Biochemist: The target is a DUF1033 family protein from an unclassified Sporosarcina: MYEVVYMKADFEPWWMFEEWREYSVTSKTFTDSQSMQEHLQQLIEEMLPQFDYYEHRKGCFHAFWSDSEKHYCEGCEGDSQIYHGIIVLFNDRPNLS

The starting antibody Fv is: VH: QVQLVQSGGGVVQPGRSLKLSCLASGYTYIVVHSNWVKQRPGRGLEWIGRIFESKDKTHYNQDFKDRFTISRDKSKNTLYLQMNSLRPEDTAVYYCARENYVGIVDWGQGTLVTVSS VL: DIQMTQSPSTLSASVGDRVTITCKASENINGDVSWYQQKPGKAPKLLIYGDDILHTGVPSRFSGSGSGTDFTLTISSLQPDDFATYYCGQSNVFTATFGQGTKVEVK

Backbone model:
């Protein structure tokens, strides 16, 4: 079972902090890899023009951000960068092949 | 399949300029970055720079930033490398390479540039 | 900028040998090392991305491993087609870098 999670947080998705699912905005599940890859490709294609920066890790983590989208972080006494993330999971674990 | 066909190389004198081209055909996937990579004879791969295609933003290896410029023509699906003030150490094969959301997946055939007096 | 230090520079091996090539990053890159194969007169070819994911069509005798700063390409049983030069690479939002290469040659 594949899952593509869209999330929004003040950290990159590849950190996989313990409560990371609390930042999930939407997700979609797939039974086969091809359907999952088609959805992932479409989602990345839609997000690339919306943001100034993009980075990926390990074939399953994707981060999109712009310098203008930040949130004041009282604990940091400054602005935190907001990241729009995609995580691809297989059986509830990062899809590492 | 995607093919990257390179052109524009040759023999030039030091101090001159040259513009390399990389034509993409058969494109069916998202291109995130288009890269240029240098390889001197008998030496390793050296990254020159790339263009982030959705925003047309370029980033360079500092060693090349002053003399080399990356651009593209969307209508021709062509990536360019403008090389100015050429030196003998610029003699190399130059590759274009396309990067998708997993990494650099396609390379052109390479273009030989020879800088000699 | 991140430096990728590859070792050894040259490796002599025989068909059937287990070959191991290492790549060390100058800082923790949080995964995403790629490995490339290059034969004389040819463009590089992607073998592995995301540290350990085989690119389409790459034989299963190739494998990648590692984390943090230390990464390894392994060929479990060297074949005649595997005599080539191998490069590791990494890419981030601004730059990409390659290791200096490892030539695998006939013993």
């Amino acid at each position: 079972m594949y899952e593509v999670v869209y999330m929004k947080a003040d950290f990159e998705p590849w950190w996989m902090f313990e409560e990371w699912r609390e930042y999930s905005v939407t997700s979609k599940t797939f039974t086969d890899s091809q359907s999952m890859q088609e959805h992932l490709q479409q989602l990345i294609e839609e997000m690339l023009p919306q943001f100034d920066y993009y980075e990926h890790r390990k074939g399953c983590f994707h981060a999109f951000w712009s310098d203008s989208e930040k949130h004041y972080c009282e604990g940091c006494e400054g602005d935190s960068q907001i990241y729009h993330g995609i995580i691809v999971l297989f059986n509830d674990r990062p899809n590492l092949s | 399949q995607v093919q990257l066909v390179q052109s524009g190389g040759g023999v030039v004198q030091p101090g001159r300029s040259l513009k390399l081209s990389c034509l993409a055909s058969g494109y069916t996937y998202i291109v995130v970055h288009s890269n240029w990579v240098k390889q001197r004879p008998g030496r390793g791969l050296e990254w020159i720079g790339r263009i982030f295609e959705s925003k047309d933003k370029t980033h360079y290896n500092q060693d090349f930033k002053d003399r080399f410029t990356i651009s593209r023509d969307k209508s021709k699906n062509t990536l360019y490398l403008q090389m100015n003030s050429l030196r003998p150490e610029d003699t190399a094969v130059y590759y274009c390479a396309r990067e998708n959301y997993v990494g650099i997946v396609d390379w052109g055939q390479g273009t030989l540039v020879t800088v000699s007096s | 900028d991140i430096q990728m230090t590859q070792s050894p520079s040259t490796l002599s091996a025989s068909v059937g040998d287990r070959v191991t090539i290492t790549c060390k990053a100058s800082e923790n890159i949080n995964g995403d090392v790629s490995w490339y194969q290059q034969k004389p007169g040819k463009a590089p070819k992607l073998l592995i991305y995301g540290d350990d994911i085989l690119h389409t069509g790459v034989p299963s005798r190739f494998s990648g491993s590692g984390s943090g700063t230390d990464f390894t390409l392994t060929i479990s049983s060297l074949q005649p087609d595997d005599f080539a030069t191998y490069y590791c690479g990494q890419s981030n939002v601004f730059t990409a870098t390659f290791g200096q290469g490892t030539k695998v040659e006939v013993k």

Structural biologist: All structures and effects of sequence changes here are computed predictions, not measurements.

Biochemist: I number each chain sequentially, marking heavy and light residues H: and L: and leaving the target's unprefixed. The first round combines H:Y29Q, H:K57F, H:E99N and L:G31Y. The old residues only graze the target: H:Y29 at Q41, H:K57 at Y53, H:E99 at H56, and L:G31 at R57 and K58. Is this variant worth synthesizing for tighter binding?

Structural biologist: No, it is predicted to bind far worse. It has no reliable pose, so contacts cannot tell us which substitution is responsible.

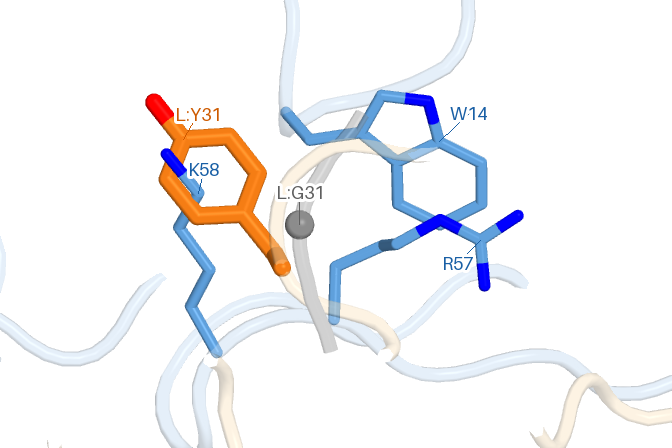
L:G31Y is overlaid on the earlier pose near W14, R57 and K58, with the old residue gray, the new orange and the target blue. In every panel, a dashed line is a polar contact in that particular model; the text counts only contacts that most of the models share.

Biochemist: Next come H:S54Y and H:Y101I. In CDR-H2, H:S54 touches L48 and hydrogen-bonds to its backbone. In CDR-H3, H:Y101 lies against Q41, I44 and H62, bonding to Q37 and, through its backbone, H56. If the starting design acquires both, which way does binding move?

Structural biologist: Upward, the prediction says, so this becomes the template for further substitutions. H:Y54 covers L48 and P49, and neighboring H:K55 gains a salt bridge to D52. H:I101 gives up Q37 and Q41 but keeps the H56 bond and nestles against I44, H62 and target Y54. Better nonpolar fit may explain the gain, though neither substitution can claim it alone.

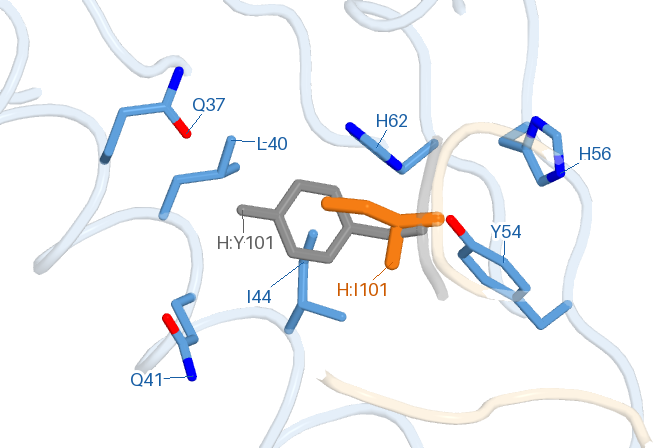
H:Y101I is shown among target Q37, Q41, I44, Y54, H56 and H62.

Biochemist: Now take H:V32P, H:F52N, H:I101V and L:I53L. H:V32 and H:F52 both contact L48 and target Y54, with H:F52 also reaching D52. H:I101 sits as you describe, and L:I53 touches K58. True or false: these cost some binding?

Structural biologist: True, and the predicted loss is large. H:P32 loses L48, H:N52 merely brushes D52, and H:V101 loses I44 and target Y54, although L:L53 adds L96. The heavy chain's hydrophobic patch probably becomes too sparse.

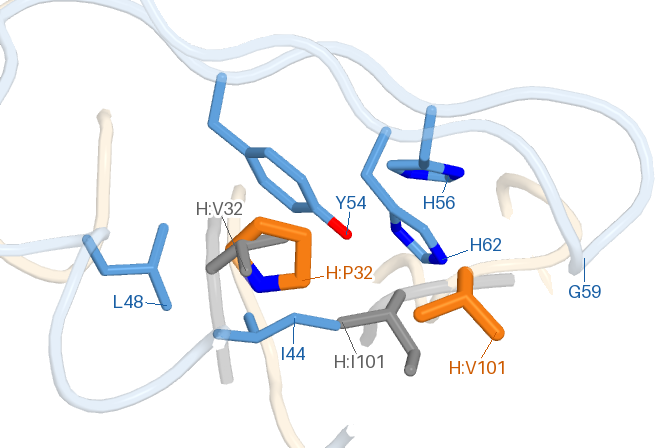
H:I101V and H:V32P appear with target I44, L48, Y54 and H62.

Biochemist: This round joins the reversions H:Y54S and H:I101Y with H:V102I and L:T95S. The first two positions cover the surfaces around L48 and I44, H:V102 skims H56 and G59, and L:T95 has no consistent contact. Keep, cut or indifferent?

Structural biologist: Cut; modelled binding worsens. H:S54 bonds to the L48 backbone again and H:Y101 to Q37 and Q41, but the D52 salt bridge goes, as does the contact between H:V32 and L48. The added hydrogen bonds apparently do not make up for that.

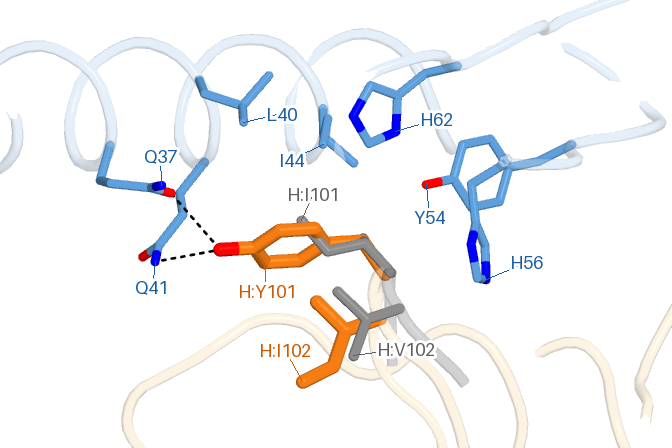
H:I101Y and H:V102I are drawn near Q37, Q41, I44, H56 and H62.

Biochemist: What about H:Y54E, H:I101L, L:I29L and L:D32F? The heavy positions again cover L48, P49 and the I44 patch. In CDR-L1, L:I29 grazes R57 and L:D32 rests against it. Does this set do anything to binding?

Structural biologist: Yes, it is predicted to weaken it greatly, leaving no dependable pose. A carboxylate facing L48, or the loss of one beside R57, could be unfavorable, but that is only chemical inference.

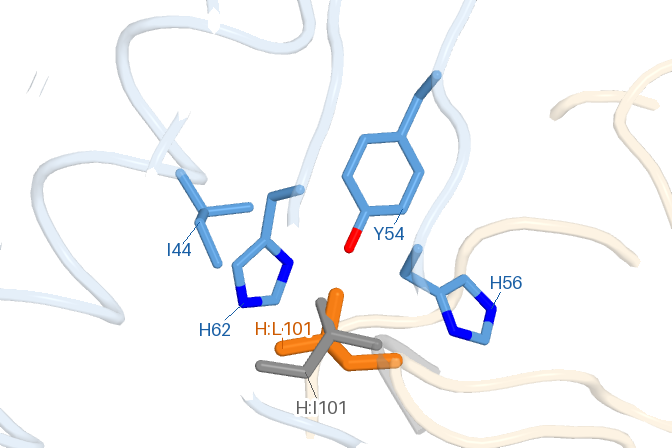
H:I101L is shown beside target I44, Y54, H56 and H62.

Biochemist: L:S91W changes a CDR-L3 serine that only brushes E55 and R57. Is it worth making for tighter binding?

Structural biologist: Probably not; computed binding looks unchanged, and the serine stays. The tryptophan only skims E55, so its bulk seems to find little to engage.

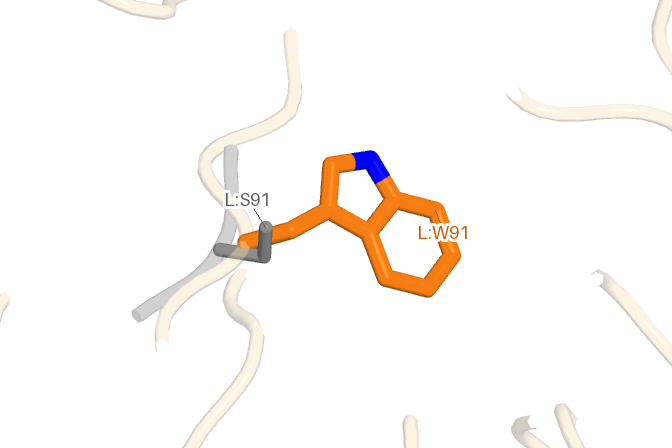
L:S91W is shown with no target residue near enough to draw.

Biochemist: Suppose the template acquires H:I101H alone, replacing the isoleucine against I44, H62 and target Y54. Where does binding go?

Structural biologist: Downward, in the prediction. Histidine keeps I44 but loses the other two packing contacts, and its backbone hydrogen bond moves from H56 to target Y54. A flat, polar ring likely fits here less well than isoleucine.

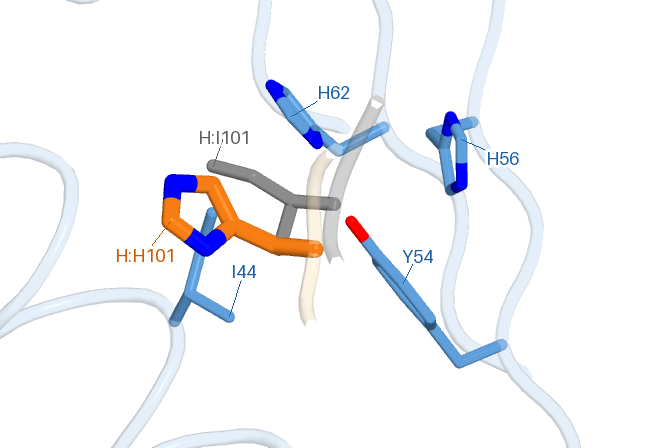
H:I101H appears among target I44, Y54, H56 and H62.

Biochemist: Next door, H:V102 lightly touches H56 and G59. True or false: H:V102Y costs binding?

Structural biologist: False; predicted binding is retained, but without a gain the template keeps valine. Tyrosine lies against G59 and hydrogen-bonds to Q37. That bond may do little more than replace one to water.

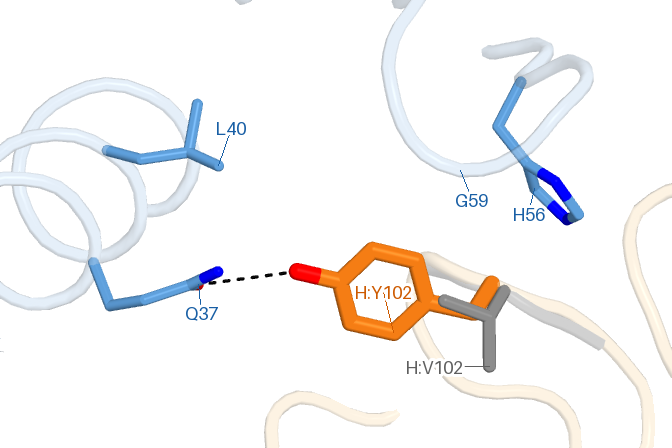
H:V102Y is drawn with Q37, L40, H56 and G59.

Biochemist: Give me a call on H:F52L, H:G103S, L:N30D and L:F94M. H:F52 contacts L48, D52 and target Y54, H:G103 grazes H56, L:N30 lies against W14 and W15, and L:F94 against Y53.

Structural biologist: Cut; expected binding falls sharply. L:D30 forms a salt bridge with R57, and H:S103 still grazes H56. However, H:L52 hardly reaches D52 and Y53, and L:M94 has no lasting contact. Removing both aromatic rings is a plausible cause, though this round separates none of the effects.

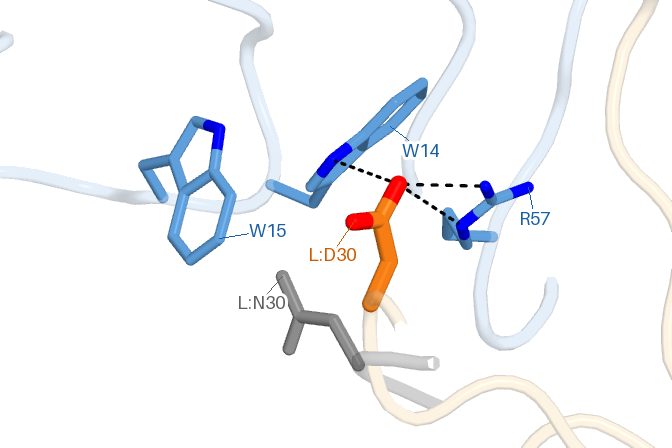
L:N30D is shown near W14, W15 and R57.

Biochemist: Now H:F52E, H:Y54T, H:K55P and H:N100P. H:F52 and H:Y54 share L48, H:K55 touches P49 and F51 while pairing with D52, and H:N100 brushes H56. Do these affect binding at all?

Structural biologist: Yes, modelled binding is far weaker, with no trustworthy pose to inspect. CDR-H2 loses two rings and a positive charge, while the prolines may distort the loops. Any of these could contribute.

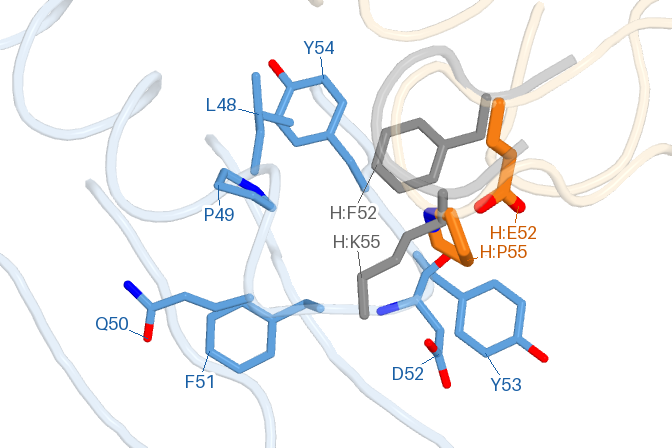
H:F52E and H:K55P are overlaid on the earlier pose beside target L48, P49, F51, D52 and Y54.

Biochemist: H:F52I alone replaces the ring against L48, D52 and target Y54 with a branched hydrophobe. Is it worth synthesizing?

Structural biologist: No, it is expected to bind worse. Isoleucine makes no stable contact, and its neighbors rearrange: H:Y54 leaves P49 for target Y54, and H:K55 loses its salt bridge. Hydrophobicity alone seems insufficient without phenylalanine's reach and flat face.

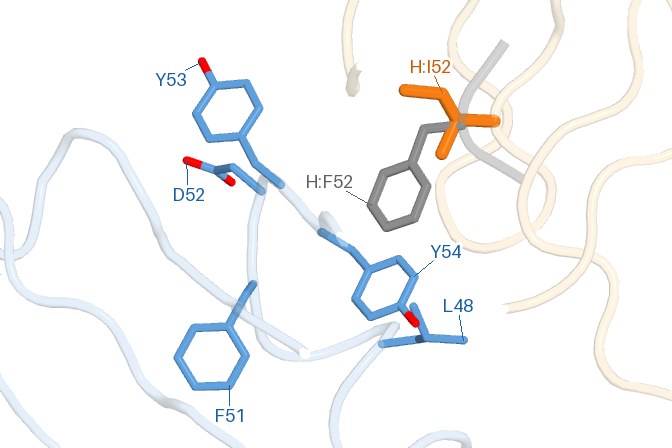
H:F52I appears with target L48, F51, D52, Y53 and Y54.

Biochemist: L:D32 rests on R57, and L:G50 in CDR-L2 just reaches K58. If the template takes L:D32N and L:G50N, which way does binding move?

Structural biologist: Downward, by prediction. L:N32 keeps R57 and bonds to the H56 backbone, while L:N50 settles against K58, so the contacts don't explain the loss. Removing a negative charge beside two basic residues might.

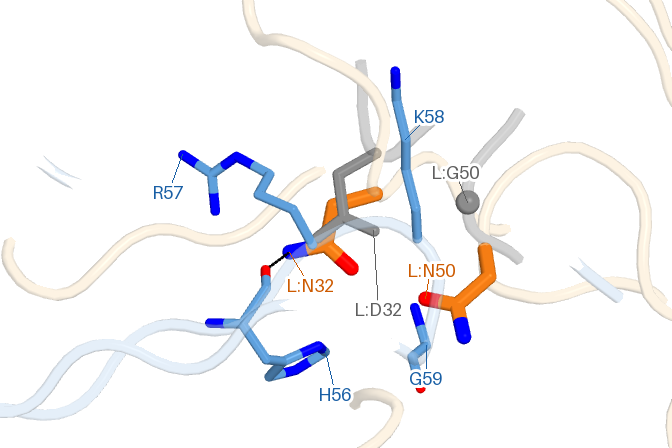
L:D32N and L:G50N are drawn beside H56, R57, K58 and G59.

Biochemist: L:N92 in CDR-L3 makes only glancing contact with E55. True or false: L:N92S sacrifices binding?

Structural biologist: False; computed binding holds about level, and the template is unchanged. Serine touches E55 just as lightly, suggesting that neither side chain contributes much.

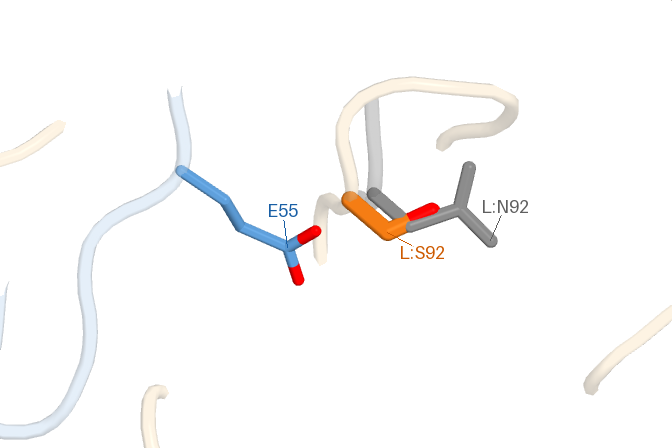
L:N92S is shown next to E55.

Biochemist: Consider H:K55R, L:N30D, L:S91Y and L:N92T. H:K55 contacts P49, F51 and D52, and L:N30 contacts W14 and W15. L:S91 and L:N92 skim E55, the former also R57. Keep, cut or indifferent?

Structural biologist: Keep; predicted binding improves, and all four enter the template. H:R55 retains the D52 salt bridge, lies along Q50, F51 and D52, and hydrogen-bonds to the backbones of P49 and Q50. The L:D30 backbone bonds to R57, while L:Y91 and L:T92 remain peripheral. Arginine's extra donors and aspartate's charge are plausible contributors, but neither is isolated here.

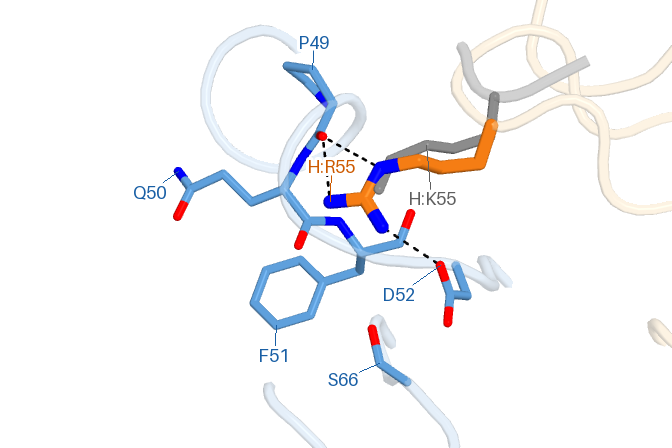
H:K55R appears with P49, Q50, F51 and D52.

Biochemist: H:F52 now contacts target L48, D52, Y53 and Y54. Does H:F52R do anything to binding?

Structural biologist: Yes, it weakens it in the model. Arginine bonds to the backbones of L48, F51 and D52, but packs against L48 alone. Those bonds apparently cannot replace a ring lying against the target's tyrosines.

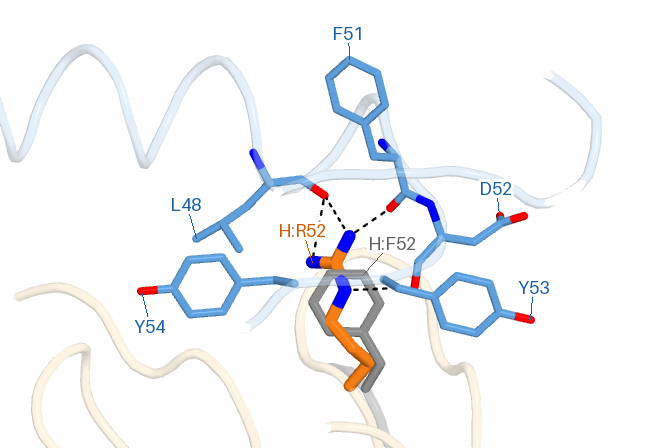
H:F52R is drawn among target L48, F51, D52, Y53 and Y54.

Biochemist: In CDR-L3, L:V93 touches Y53, E55 and W65, and its backbone bonds to E55. Is L:V93T worth making?

Structural biologist: Yes, it is predicted to bind better, and it joins the template. Threonine loses Y53 and that backbone bond, but stays against E55 and W65 and hydrogen-bonds to R57. Elsewhere, H:R50 pairs with E55 and H:H33 bonds to the target Y54 backbone, although H:E99 comes close to the like-charged E55. A hydroxyl on a valine-sized side chain probably suits this partly polar surface.

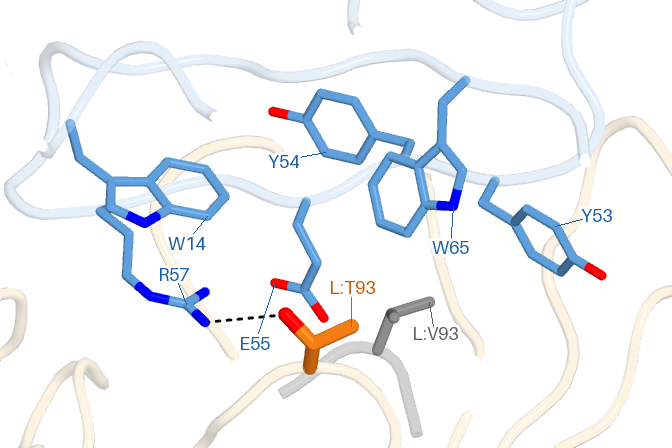
L:V93T is shown with Y53, E55, R57 and W65.

Biochemist: Imagine adding H:Y54F, H:I101T, L:G31E and L:G50L. H:Y54 covers L48 and P49, and H:I101 now contacts I44 and H62. Both glycines graze K58, and L:G31 also R57. Which direction does binding take?

Structural biologist: Steeply downward, the model suggests. H:F54 keeps the same partners, H:T101 meets I44, H56 and target Y54, L:E31 brushes L96, and L:L50 presses against K58 and G59. L:D30 gains a salt bridge to K58 but loses its W14 bond and W15 contact. Replacing the glycines may shift the light-chain loops, and threonine may be too polar beside I44, but the cause is unresolved.

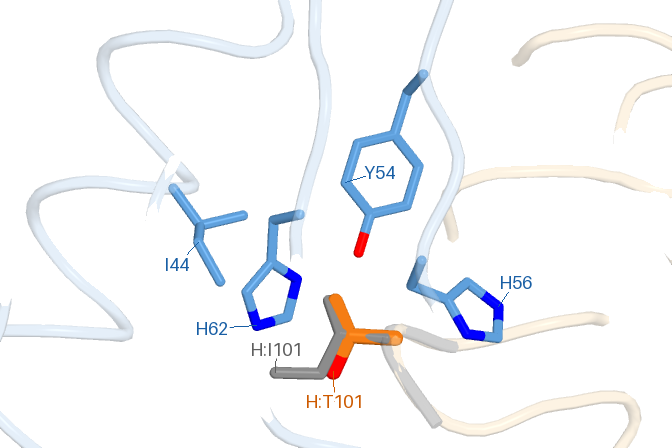
H:I101T appears beside target I44, Y54, H56 and H62.

Biochemist: In the template, L:D30 lies against W14 and W15, hydrogen-bonds to W14 and forms a salt bridge with R57. What is your call on L:D30N?

Structural biologist: Cut; predicted binding worsens. Asparagine still touches W15 and makes backbone-mediated bonds with W14 and R57, but the salt bridge disappears. Since the two side chains are so alike in shape, charge is the likely difference.

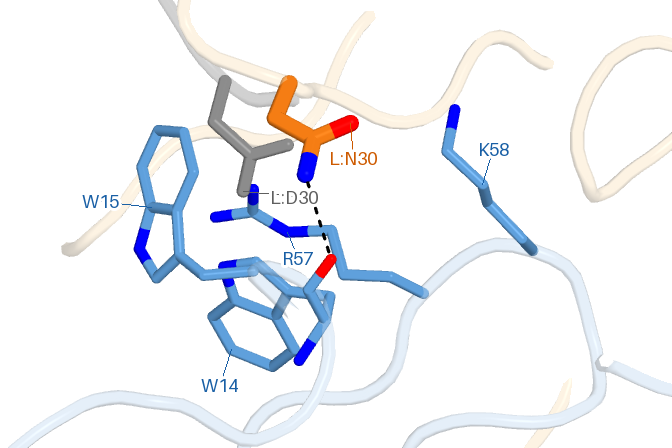
L:D30N is drawn with W14, W15, R57 and K58.

Biochemist: Which design is best overall?

Structural biologist: The one carrying H:S54Y, H:K55R, H:Y101I, L:N30D, L:S91Y, L:N92T and L:V93T. It has a confidently modelled interface and is predicted to bind far better than the start: VH: QVQLVQSGGGVVQPGRSLKLSCLASGYTYIVVHSNWVKQRPGRGLEWIGRIFEYRDKTHYNQDFKDRFTISRDKSKNTLYLQMNSLRPEDTAVYYCARENIVGIVDWGQGTLVTVSS VL: DIQMTQSPSTLSASVGDRVTITCKASENIDGDVSWYQQKPGKAPKLLIYGDDILHTGVPSRFSGSGSGTDFTLTISSLQPDDFATYYCGQYTTFTATFGQGTKVEVK

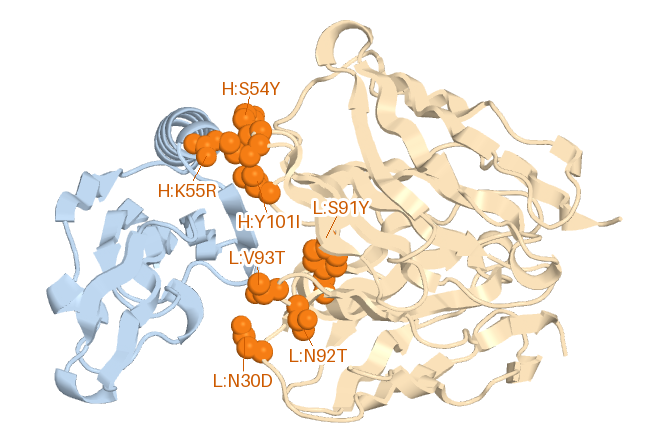
The final complex shows the target in pale blue and the binder in pale orange, with side chains that differ from the start as orange spheres.

Biochemist: So what does this target want from a binder?

Structural biologist: The predictions favor closely fitted nonpolar contact across I44, L48, P49 and the target's Y53 and Y54. That means phenylalanine at H:52 and isoleucine at H:101, with less direct support for H:V32, H:Y54 and L:F94. Around these, they favor matched polar groups: aspartate at L:30 and threonine at L:93 for R57 and, judging only from combined substitutions, arginine at H:55 for D52 and aspartate at L:32 near R57 and K58.

They disfavor trading the H:F52 ring for a branched or charged side chain, putting histidine at H:101, or neutralizing L:D30. Replacing L:G31 or L:G50 looks risky, though neither is tested alone. Single substitutions at L:91, L:92 and H:102 make little difference, and extra hydrogen bonds do not by themselves improve predicted binding.